Reading a Designed Interface: A Minibinder Against TonB

The target is the energy transducer TonB from Sphingorhabdus, a protein that helps power transport across the bacterial outer membrane. The sequence used may be only one domain of it.

Target sequence: MAMKPILYTGICAAMLCAAPCSASSAEGSGVASSVEAITADYPVRALREGRQGTVIVQVTVAPDGRPKSCLVSSSSGHADLDRAACTSAMRAGGFPPISAQAGERHYLRKAEFRIEE

The starting design is a minibinder of 65 residues, with three strands followed by a helix.

Starting design: DYYIKFYPQYDGDDDEFVYYAELYVKNKDGEFKLVDPVASKSFDKKKQKRIEKKFKKIAEKKLNQ

A model of the two together, with the target as the first chain:
């Protein structure tokens, strides 16, 4: 009961928890630091019906530069726009090969669906 | 230090054209980056001039930063 918890203060300090997360993310958290804008193929029905919005997608890319998957990170509220954003982001390329030891990378892309009337 | 691109794109599935306008602005690294795309069912001359005026203002603002 009179044990001294002080022994934990210096050693178990946030250092251990912070180090694994930060070190494993390794500056390269796989994320381009900014969201790169793209021109996505505007679905004709969405354009005709006036559906607009902004989609942010995350493309997962293999080390050889091949896109493997796409996740909608921020939806426009319209499924057809969201799907078009992913399809266009994966097709657009711009994913250079990297070292196989770096593993998969994640790229953020912003597809803006805006209509000029 | 900026440019505007207008182009049609044919959609074979719907047999229609979609018209795009894109603004590219040179960043501090000397690379042109897409800033603001818009789409339309048509571009007439009045609409193109309006877009050019808007994009010029946006480009000048970004270049002055």
């Amino acid at each position: 009961m009179a044990m001294k918890p002080i022994l934990y203060t210096g050693i178990c300090a946030a250092m251990l928890c912070a180090a694994p997360c930060s070190a494993s993310s390794a500056e390269g958290s796989g994320v381009a630091s900014s969201v790169e804008a793209i021109t996505a193929d505007y679905p004709v029905r969405a354009l005709r019906e006036g559906r607009q919005g902004t989609v942010i997608v995350q493309v997962t890319v293999a080390p050889d530069g091949r896109p493997k998957s796409c996740l909608v990170s921020s939806s426009s509220g319209h499924a057809d726009l969201d799907r078009a954003a992913c399809t266009s982001a994966m097709r657009a390329g711009g994913f250079p090969p990297i070292s196989a030891q770096a593993g998969e990378r994640h790229y953020l892309r912003k597809a803006e669906f805006r209509i000029e009337e | 230090d900026y440019y505007i691109k207008f182009y049609p794109q044919y959609d074979g599935d719907d047999d229609e054209f979609v018209y795009y306008a894109e603004l590219y602005v040179k960043n501090k690294d000397g690379e042109f980056k897409l800033v603001d795309p818009v789409a339309s069912k048509s571009f007439d001359k009045k609409k193109q001039k309006r877009i050019e005026k808007k994009f010029k203002k946006i480009a000048e603002k970004k270049l002055n930063q």

Every structure and outcome here comes from computation; no effect has been checked at the bench.

In the modelled complex, the binder's third strand lies along the target strand holding Arg114 and Glu116, and binder Ala39 forms backbone hydrogen bonds with both. Binder Leu34 packs against target Ala37, Ile38 and Thr39, while binder Tyr20 covers Thr39 and Tyr42. Binder Val18 meets target Leu47, and binder Glu16 forms a salt bridge with target Arg48. From the helix, binder Lys54 and Arg50 pair with target Glu116. One feature looks awkward: binder Asp36 pairs with target Arg114 but also sits near the like-charged Glu112.

1. Carrying p.Tyr7Trp, the binder is predicted to attach to the target far less firmly. Tyr7, on the first strand, only grazes target Thr39. With tryptophan the model finds no dependable placement, so there are no new contacts to read. The larger ring may fit poorly here, but the contacts do not establish that. The parent remains the starting design.

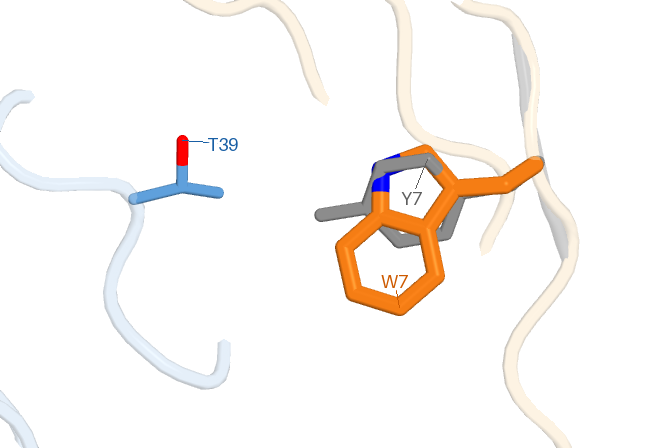
Binder p.Tyr7Trp laid onto the parent's pose, near target Thr39; the old side chain is gray, the new one orange and the target blue. Throughout, dashed lines are the polar contacts of just the one model drawn; the text counts only contacts that most of the models share.

2. Against the target, p.Tyr20Ser, p.Leu34Asp and p.Ser40Thr together make for a far worse binder, by prediction. In the parent, Tyr20 packs on target Thr39 and Tyr42 and hydrogen-bonds to the Tyr42 backbone, Leu34 fills a largely nonpolar patch, and Ser40 hydrogen-bonds to the Glu116 backbone. The new complex has no reliable pose. Losing an aromatic ring and placing a charge in the nonpolar patch probably both hurt, though the set cannot separate them. The parent is kept.

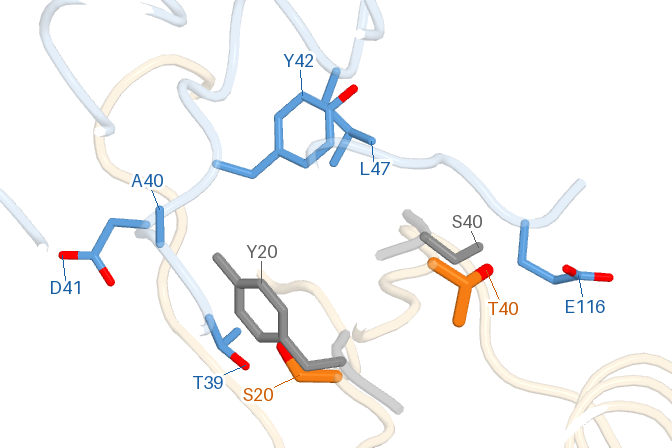
Binder p.Tyr20Ser and p.Ser40Thr laid onto the parent's pose, with target Thr39, Tyr42 and Glu116 among the residues drawn.

3. Once p.Asp29Gln is introduced, the binder becomes neither tighter nor weaker, as far as the model can tell. Residue 29 lies in a loop and has no lasting contact with the target, before or after. A neutral result fits that position, and the parent is retained without the replacement.

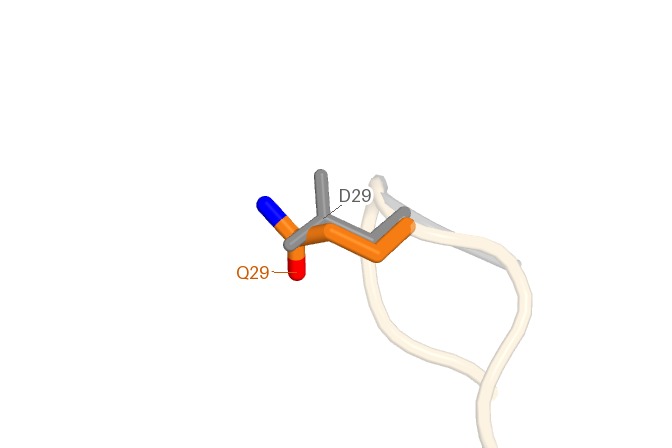
Binder p.Asp29Gln in its loop, with no target residue close enough to draw.

4. p.Asp36Asn, p.Ala39Met and p.Ser40His, compared with the parent, are predicted to reduce affinity for the target drastically. All three sit on the third strand: Asp36 pairs with target Arg114, Ala39 packs on Tyr42 beside its backbone bonds, and Ser40 reaches the Glu116 backbone. No trustworthy pose emerges for the new set. Larger side chains at 39 and 40 may crowd this close strand pairing, but no single replacement can be blamed. The parent stands.

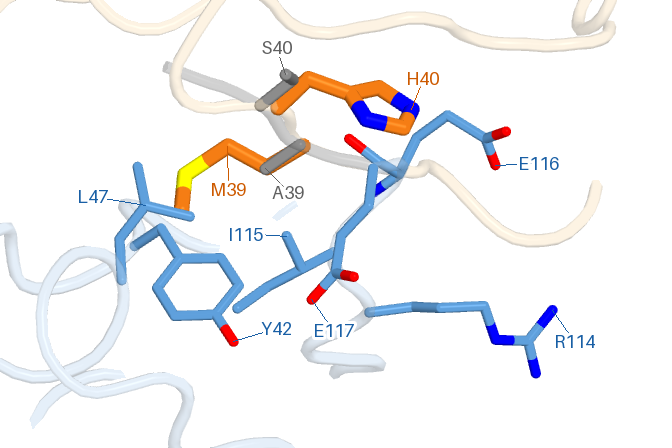
Binder p.Ala39Met and p.Ser40His laid onto the parent's pose, with target Tyr42, Arg114 and Glu116 among the residues drawn.

5. Carrying p.Lys54Arg, the binder is expected to attach to the target far less firmly. Lys54, on the helix, forms a salt bridge with target Glu116. Arginine keeps the positive charge, yet the model no longer places the binder with confidence. The contacts offer no explanation for so large a drop. The parent keeps Lys54.

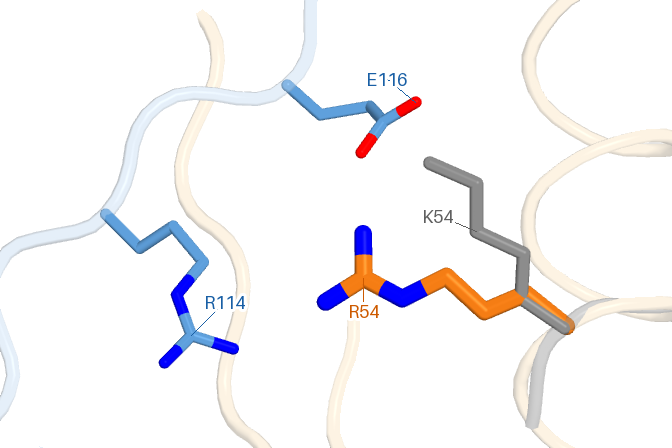
Binder p.Lys54Arg laid onto the parent's pose, near target Arg114 and Glu116.

6. Against the target, p.Glu16Val, p.Asp36Gln and p.Ala39Leu make for a far worse binder in the model's judgement. Glu16 and Asp36 form salt bridges with target Arg48 and Arg114, and both replacements remove the charge. Ala39 gives way to a bulkier residue where the strands pair. The pose is again uncertain; lost charge pairing and added bulk are both plausible causes, and they cannot be told apart. The parent is unchanged.

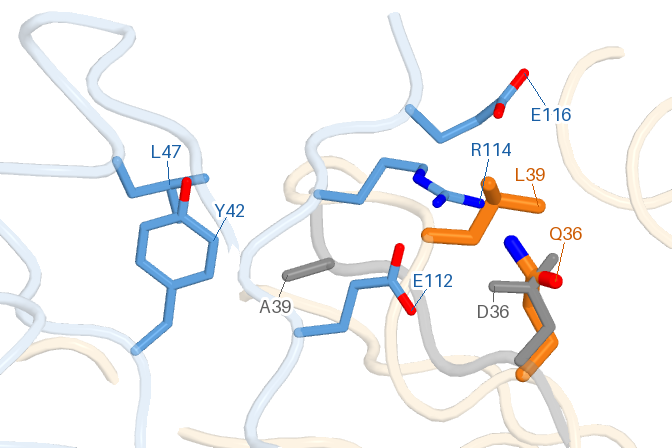
Binder p.Asp36Gln and p.Ala39Leu laid onto the parent's pose, with target Tyr42, Glu112 and Arg114 among the residues drawn.

7. Once p.Asp29Gln, p.Asp36Lys and p.Lys54Arg are introduced, the binder becomes a tighter one, by prediction. Asp36 had paired with target Arg114 while lying close to acidic Glu112; Lys36 instead packs on Glu112 and forms a salt bridge with it. Arg54 keeps the bridge to Glu116, and Gln29 still touches nothing steadily. Exchanging a like-charge clash for an attraction is a likely contributor, although the three arrive together. All three are carried into the new parent.

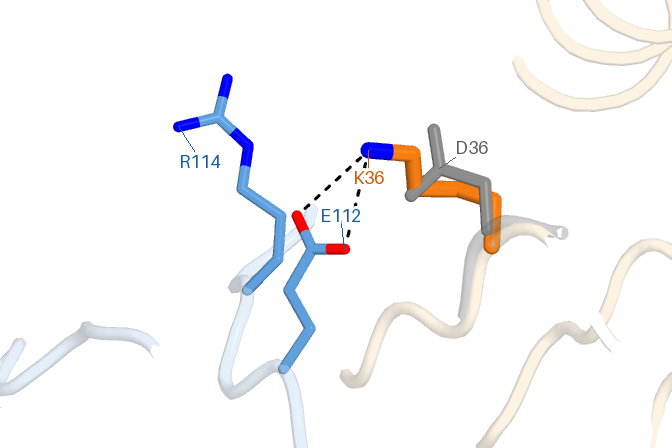
Binder p.Asp36Lys beside target Glu112 and Arg114.

8. p.Asp11Ile, p.Val38Ile and p.Lys41Tyr, compared with the parent, are predicted to reduce affinity for the target severely. Here the pose can be read. Ile11 loses the packing of Asp11 on target Val44 and just grazes Leu47, while Ile38 still packs on Glu116. Tyr41 keeps Leu47, adds Ile115 and hydrogen-bonds to the Leu47 backbone. Elsewhere, binder Asp14 and Glu16 lose Val44, and Tyr20 loses its packing on Tyr42. Those losses may outweigh the gains at 41. The parent is kept.

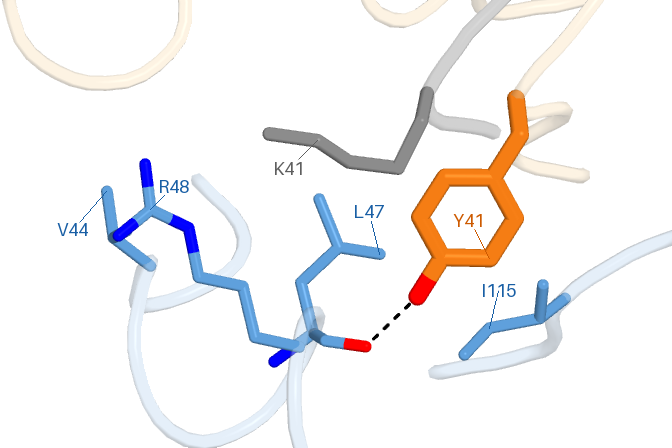
Binder p.Lys41Tyr near target Val44, Leu47, Arg48 and Ile115.

9. Carrying p.Glu22Gln, p.Pro37Val and p.Arg54Lys, the binder is predicted to attach to the target far less firmly. Glu22 hydrogen-bonds to and packs on target Thr39, Pro37 packs on Thr39 and Glu112, and Arg54 pairs with Glu116. The new version has no settled pose. Each replacement is modest in chemistry, so the contacts do not show which one matters. The parent holds.

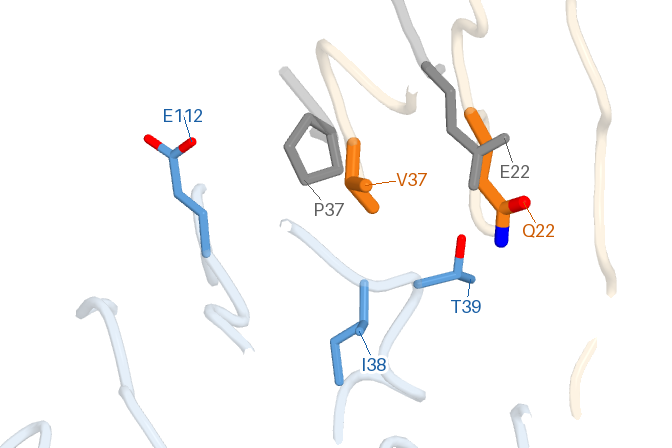
Binder p.Glu22Gln and p.Pro37Val near target Ile38, Thr39 and Glu112.

10. Against the target, p.Pro8Thr makes for a far worse binder, according to the model. Pro8, on the first strand, has no steady contact with the target, so no interaction is obviously lost. Even so, confidence in the pose disappears. An effect on the binder's own fold is possible, but the contacts cannot show it. The parent retains Pro8.

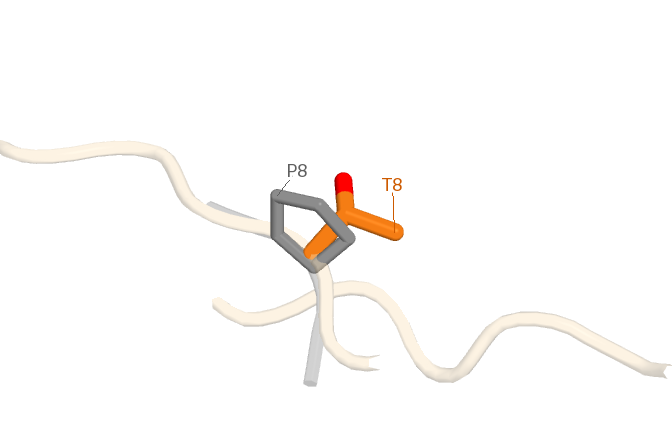
Binder p.Pro8Thr laid onto the parent's pose, with no target residue close enough to draw.

11. Once p.Pro37Asn is introduced, the binder becomes a much weaker one, by prediction. Pro37 packs on target Thr39 and Glu112 from the third strand. Asparagine is polar and could form hydrogen bonds, but the model gives no dependable pose in which to look for them. The cause stays open, and the parent keeps Pro37.

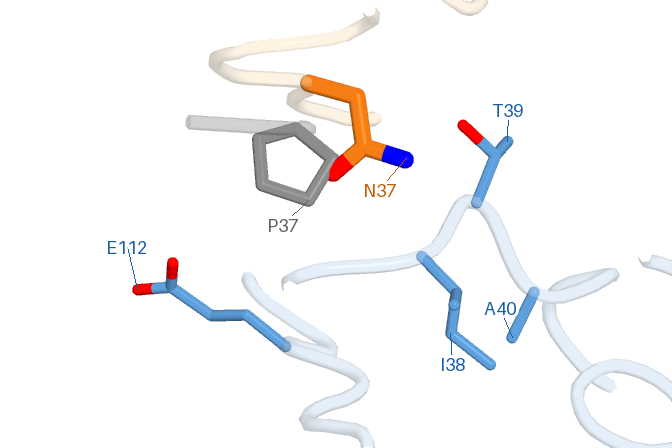
Binder p.Pro37Asn near target Ile38, Thr39, Ala40 and Glu112.

12. p.Asp14Glu, p.Ser40Ala and p.Lys41Leu, compared with the parent, are predicted to enhance affinity for the target. Glu14 keeps the packing on target Val44 and adds salt bridges with Arg45 and Arg48; its longer acidic side chain plausibly helps it reach them. Ala40 gives up a hydrogen bond to the Glu116 backbone but packs on that residue. Leu41 packs on Leu47 and also Arg48. Binder Phe43 gains contact with Glu116, while Glu16 loses Val44. Credit belongs to the set, which passes whole into the new parent.

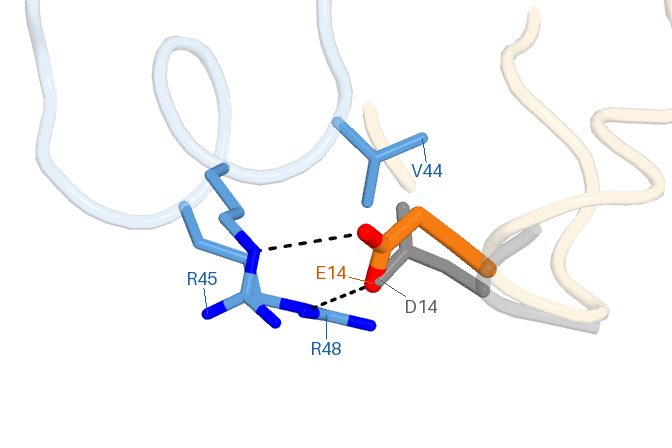
Binder p.Asp14Glu near target Val44, Arg45 and Arg48.

13. Carrying p.Leu41Tyr, the binder is expected to attach to the target less firmly. Tyr41 still packs on target Leu47 and Arg48 and even gains a hydrogen bond to the Arg48 backbone, while binder Phe43 loses Glu116. An added hydrogen bond does not guarantee a better interface; the bulkier, more polar ring may simply suit this spot less well than leucine. The parent keeps Leu41.

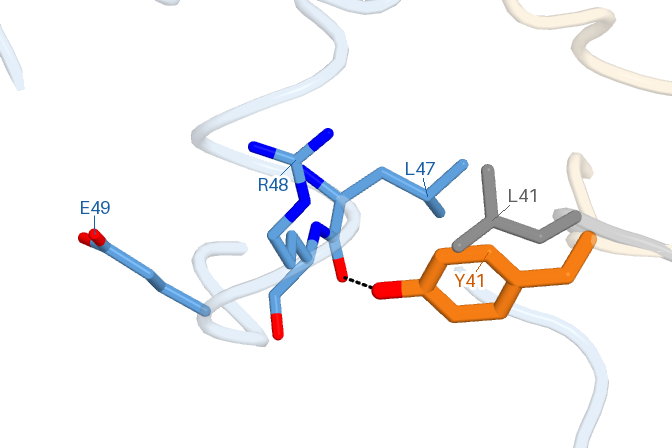
Binder p.Leu41Tyr near target Leu47, Arg48 and Glu49.

14. Against the target, p.Glu22Pro, p.Ala40Glu and p.Phe43Trp make for a far worse binder, by prediction. Glu22 hydrogen-bonds to target Thr39, while Ala40 and Phe43 both pack on Glu116. The new pose is unreliable. Glu40 would bring a negative charge towards acidic Glu116, a probable liability, but its share cannot be isolated. The parent is retained.

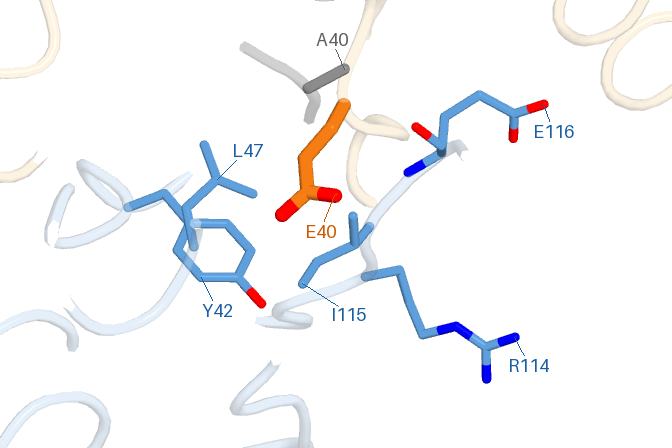
Binder p.Ala40Glu laid onto the parent's pose, with target Tyr42, Arg114 and Glu116 among the residues drawn.

15. Once p.Ile4Val, p.Gln9Thr and p.Tyr20Phe are introduced, the binder becomes a weaker one in the model's estimate. Residue 4 has no steady contact either way, and Thr9 loses a marginal touch on target Asp41. Phe20 still packs on Thr39 and Tyr42 but, without the hydroxyl, no longer hydrogen-bonds to the Tyr42 backbone. That loss is a reasonable suspect, not an isolated cause. Nearby, Glu16 gains Val44, while Glu22 loses its packing on Thr39 and Lys47 loses Glu117. The parent is unchanged.

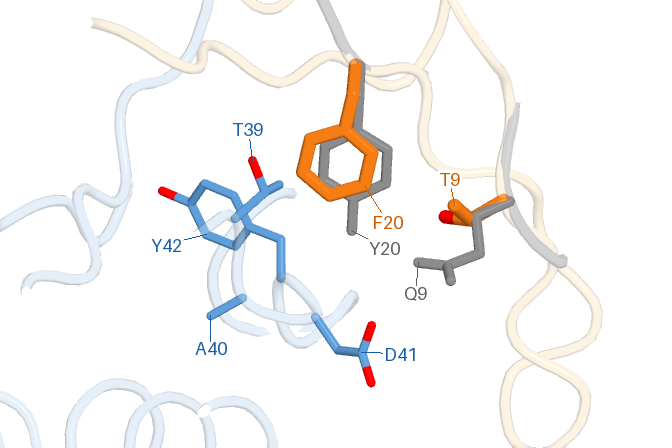
Binder p.Gln9Thr and p.Tyr20Phe near target Thr39, Ala40, Asp41 and Tyr42.

16. p.Phe43Gly, compared with the parent, is predicted to preserve affinity for the target. Phe43 packs on target Glu116 from a loop; glycine has no side chain to do so, and binder Lys47 also loses Glu117. The level result suggests that these contacts contribute little. The parent keeps Phe43.

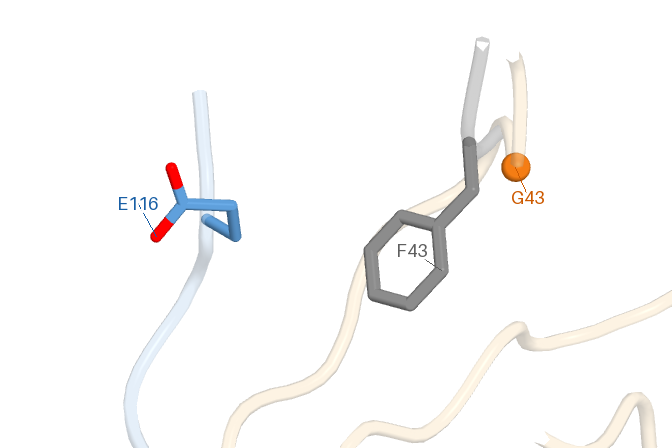
Binder p.Phe43Gly near target Glu116.

17. Carrying p.Pro37Asn, now beside Glu14, Ala40 and Leu41, the binder is predicted to attach to the target more firmly. Pro37 packs on target Thr39 and Glu112; Asn37 exchanges this for a hydrogen bond to the Glu112 backbone, and Lys47 loses Glu117. The polar side chain can make a bond that proline's cannot. The same replacement fared far worse in the earlier parent, so its value appears to depend on its surroundings, for reasons the contacts do not reveal. Asn37 joins the parent.

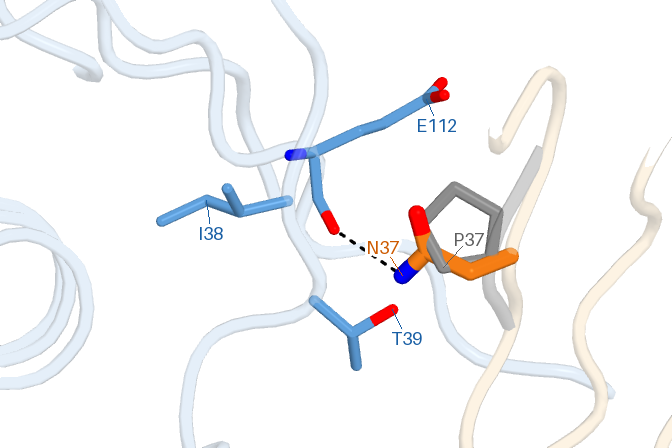
Binder p.Pro37Asn near target Ile38, Thr39 and Glu112.

This last design is the overall best, and is predicted to be far better than the starting one. It carries Glu14, Gln29, Lys36, Asn37, Ala40, Leu41 and Arg54.

Final design: DYYIKFYPQYDGDEDEFVYYAELYVKNKQGEFKLVKNVAALSFDKKKQKRIEKRFKKIAEKKLNQ

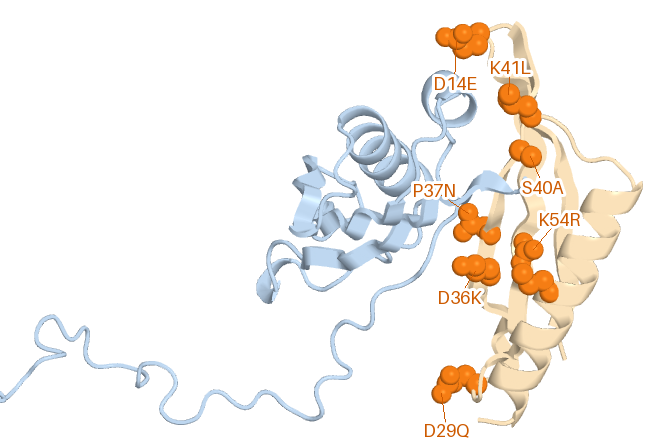
The whole final complex, with the target pale blue, the binder pale orange and the side chains that differ from the start shown as orange spheres.

What this target wants from a binder

The predictions favor matching charge to each region of the target. Near target Arg45 and Arg48, acidic side chains suit binder positions 14 and 16. Near target Glu112 and Glu116, basic ones suit positions 36, 50 and 54, though exchanging lysine and arginine at 54 is not reliably harmless. Acidic residues facing Glu112 or Glu116 are best avoided.

At position 20, the predictions favor tyrosine, whose ring covers target Thr39 and Tyr42 and whose hydroxyl reaches the Tyr42 backbone. Position 34 appears to need a nonpolar side chain, and position 39 a small one where the strands pair. The evidence at all three comes from grouped replacements, so it is suggestive only. Position 40 accepts alanine within a favorable set, and position 41 favors leucine over tyrosine against Leu47.

Asparagine at 37 is favored only in the later setting, so a replacement that fails once may merit another look after its neighbors change. Contact alone is also a poor guide: Phe43 touches the target yet seems dispensable, while Pro8 touches nothing steadily and still appears to matter.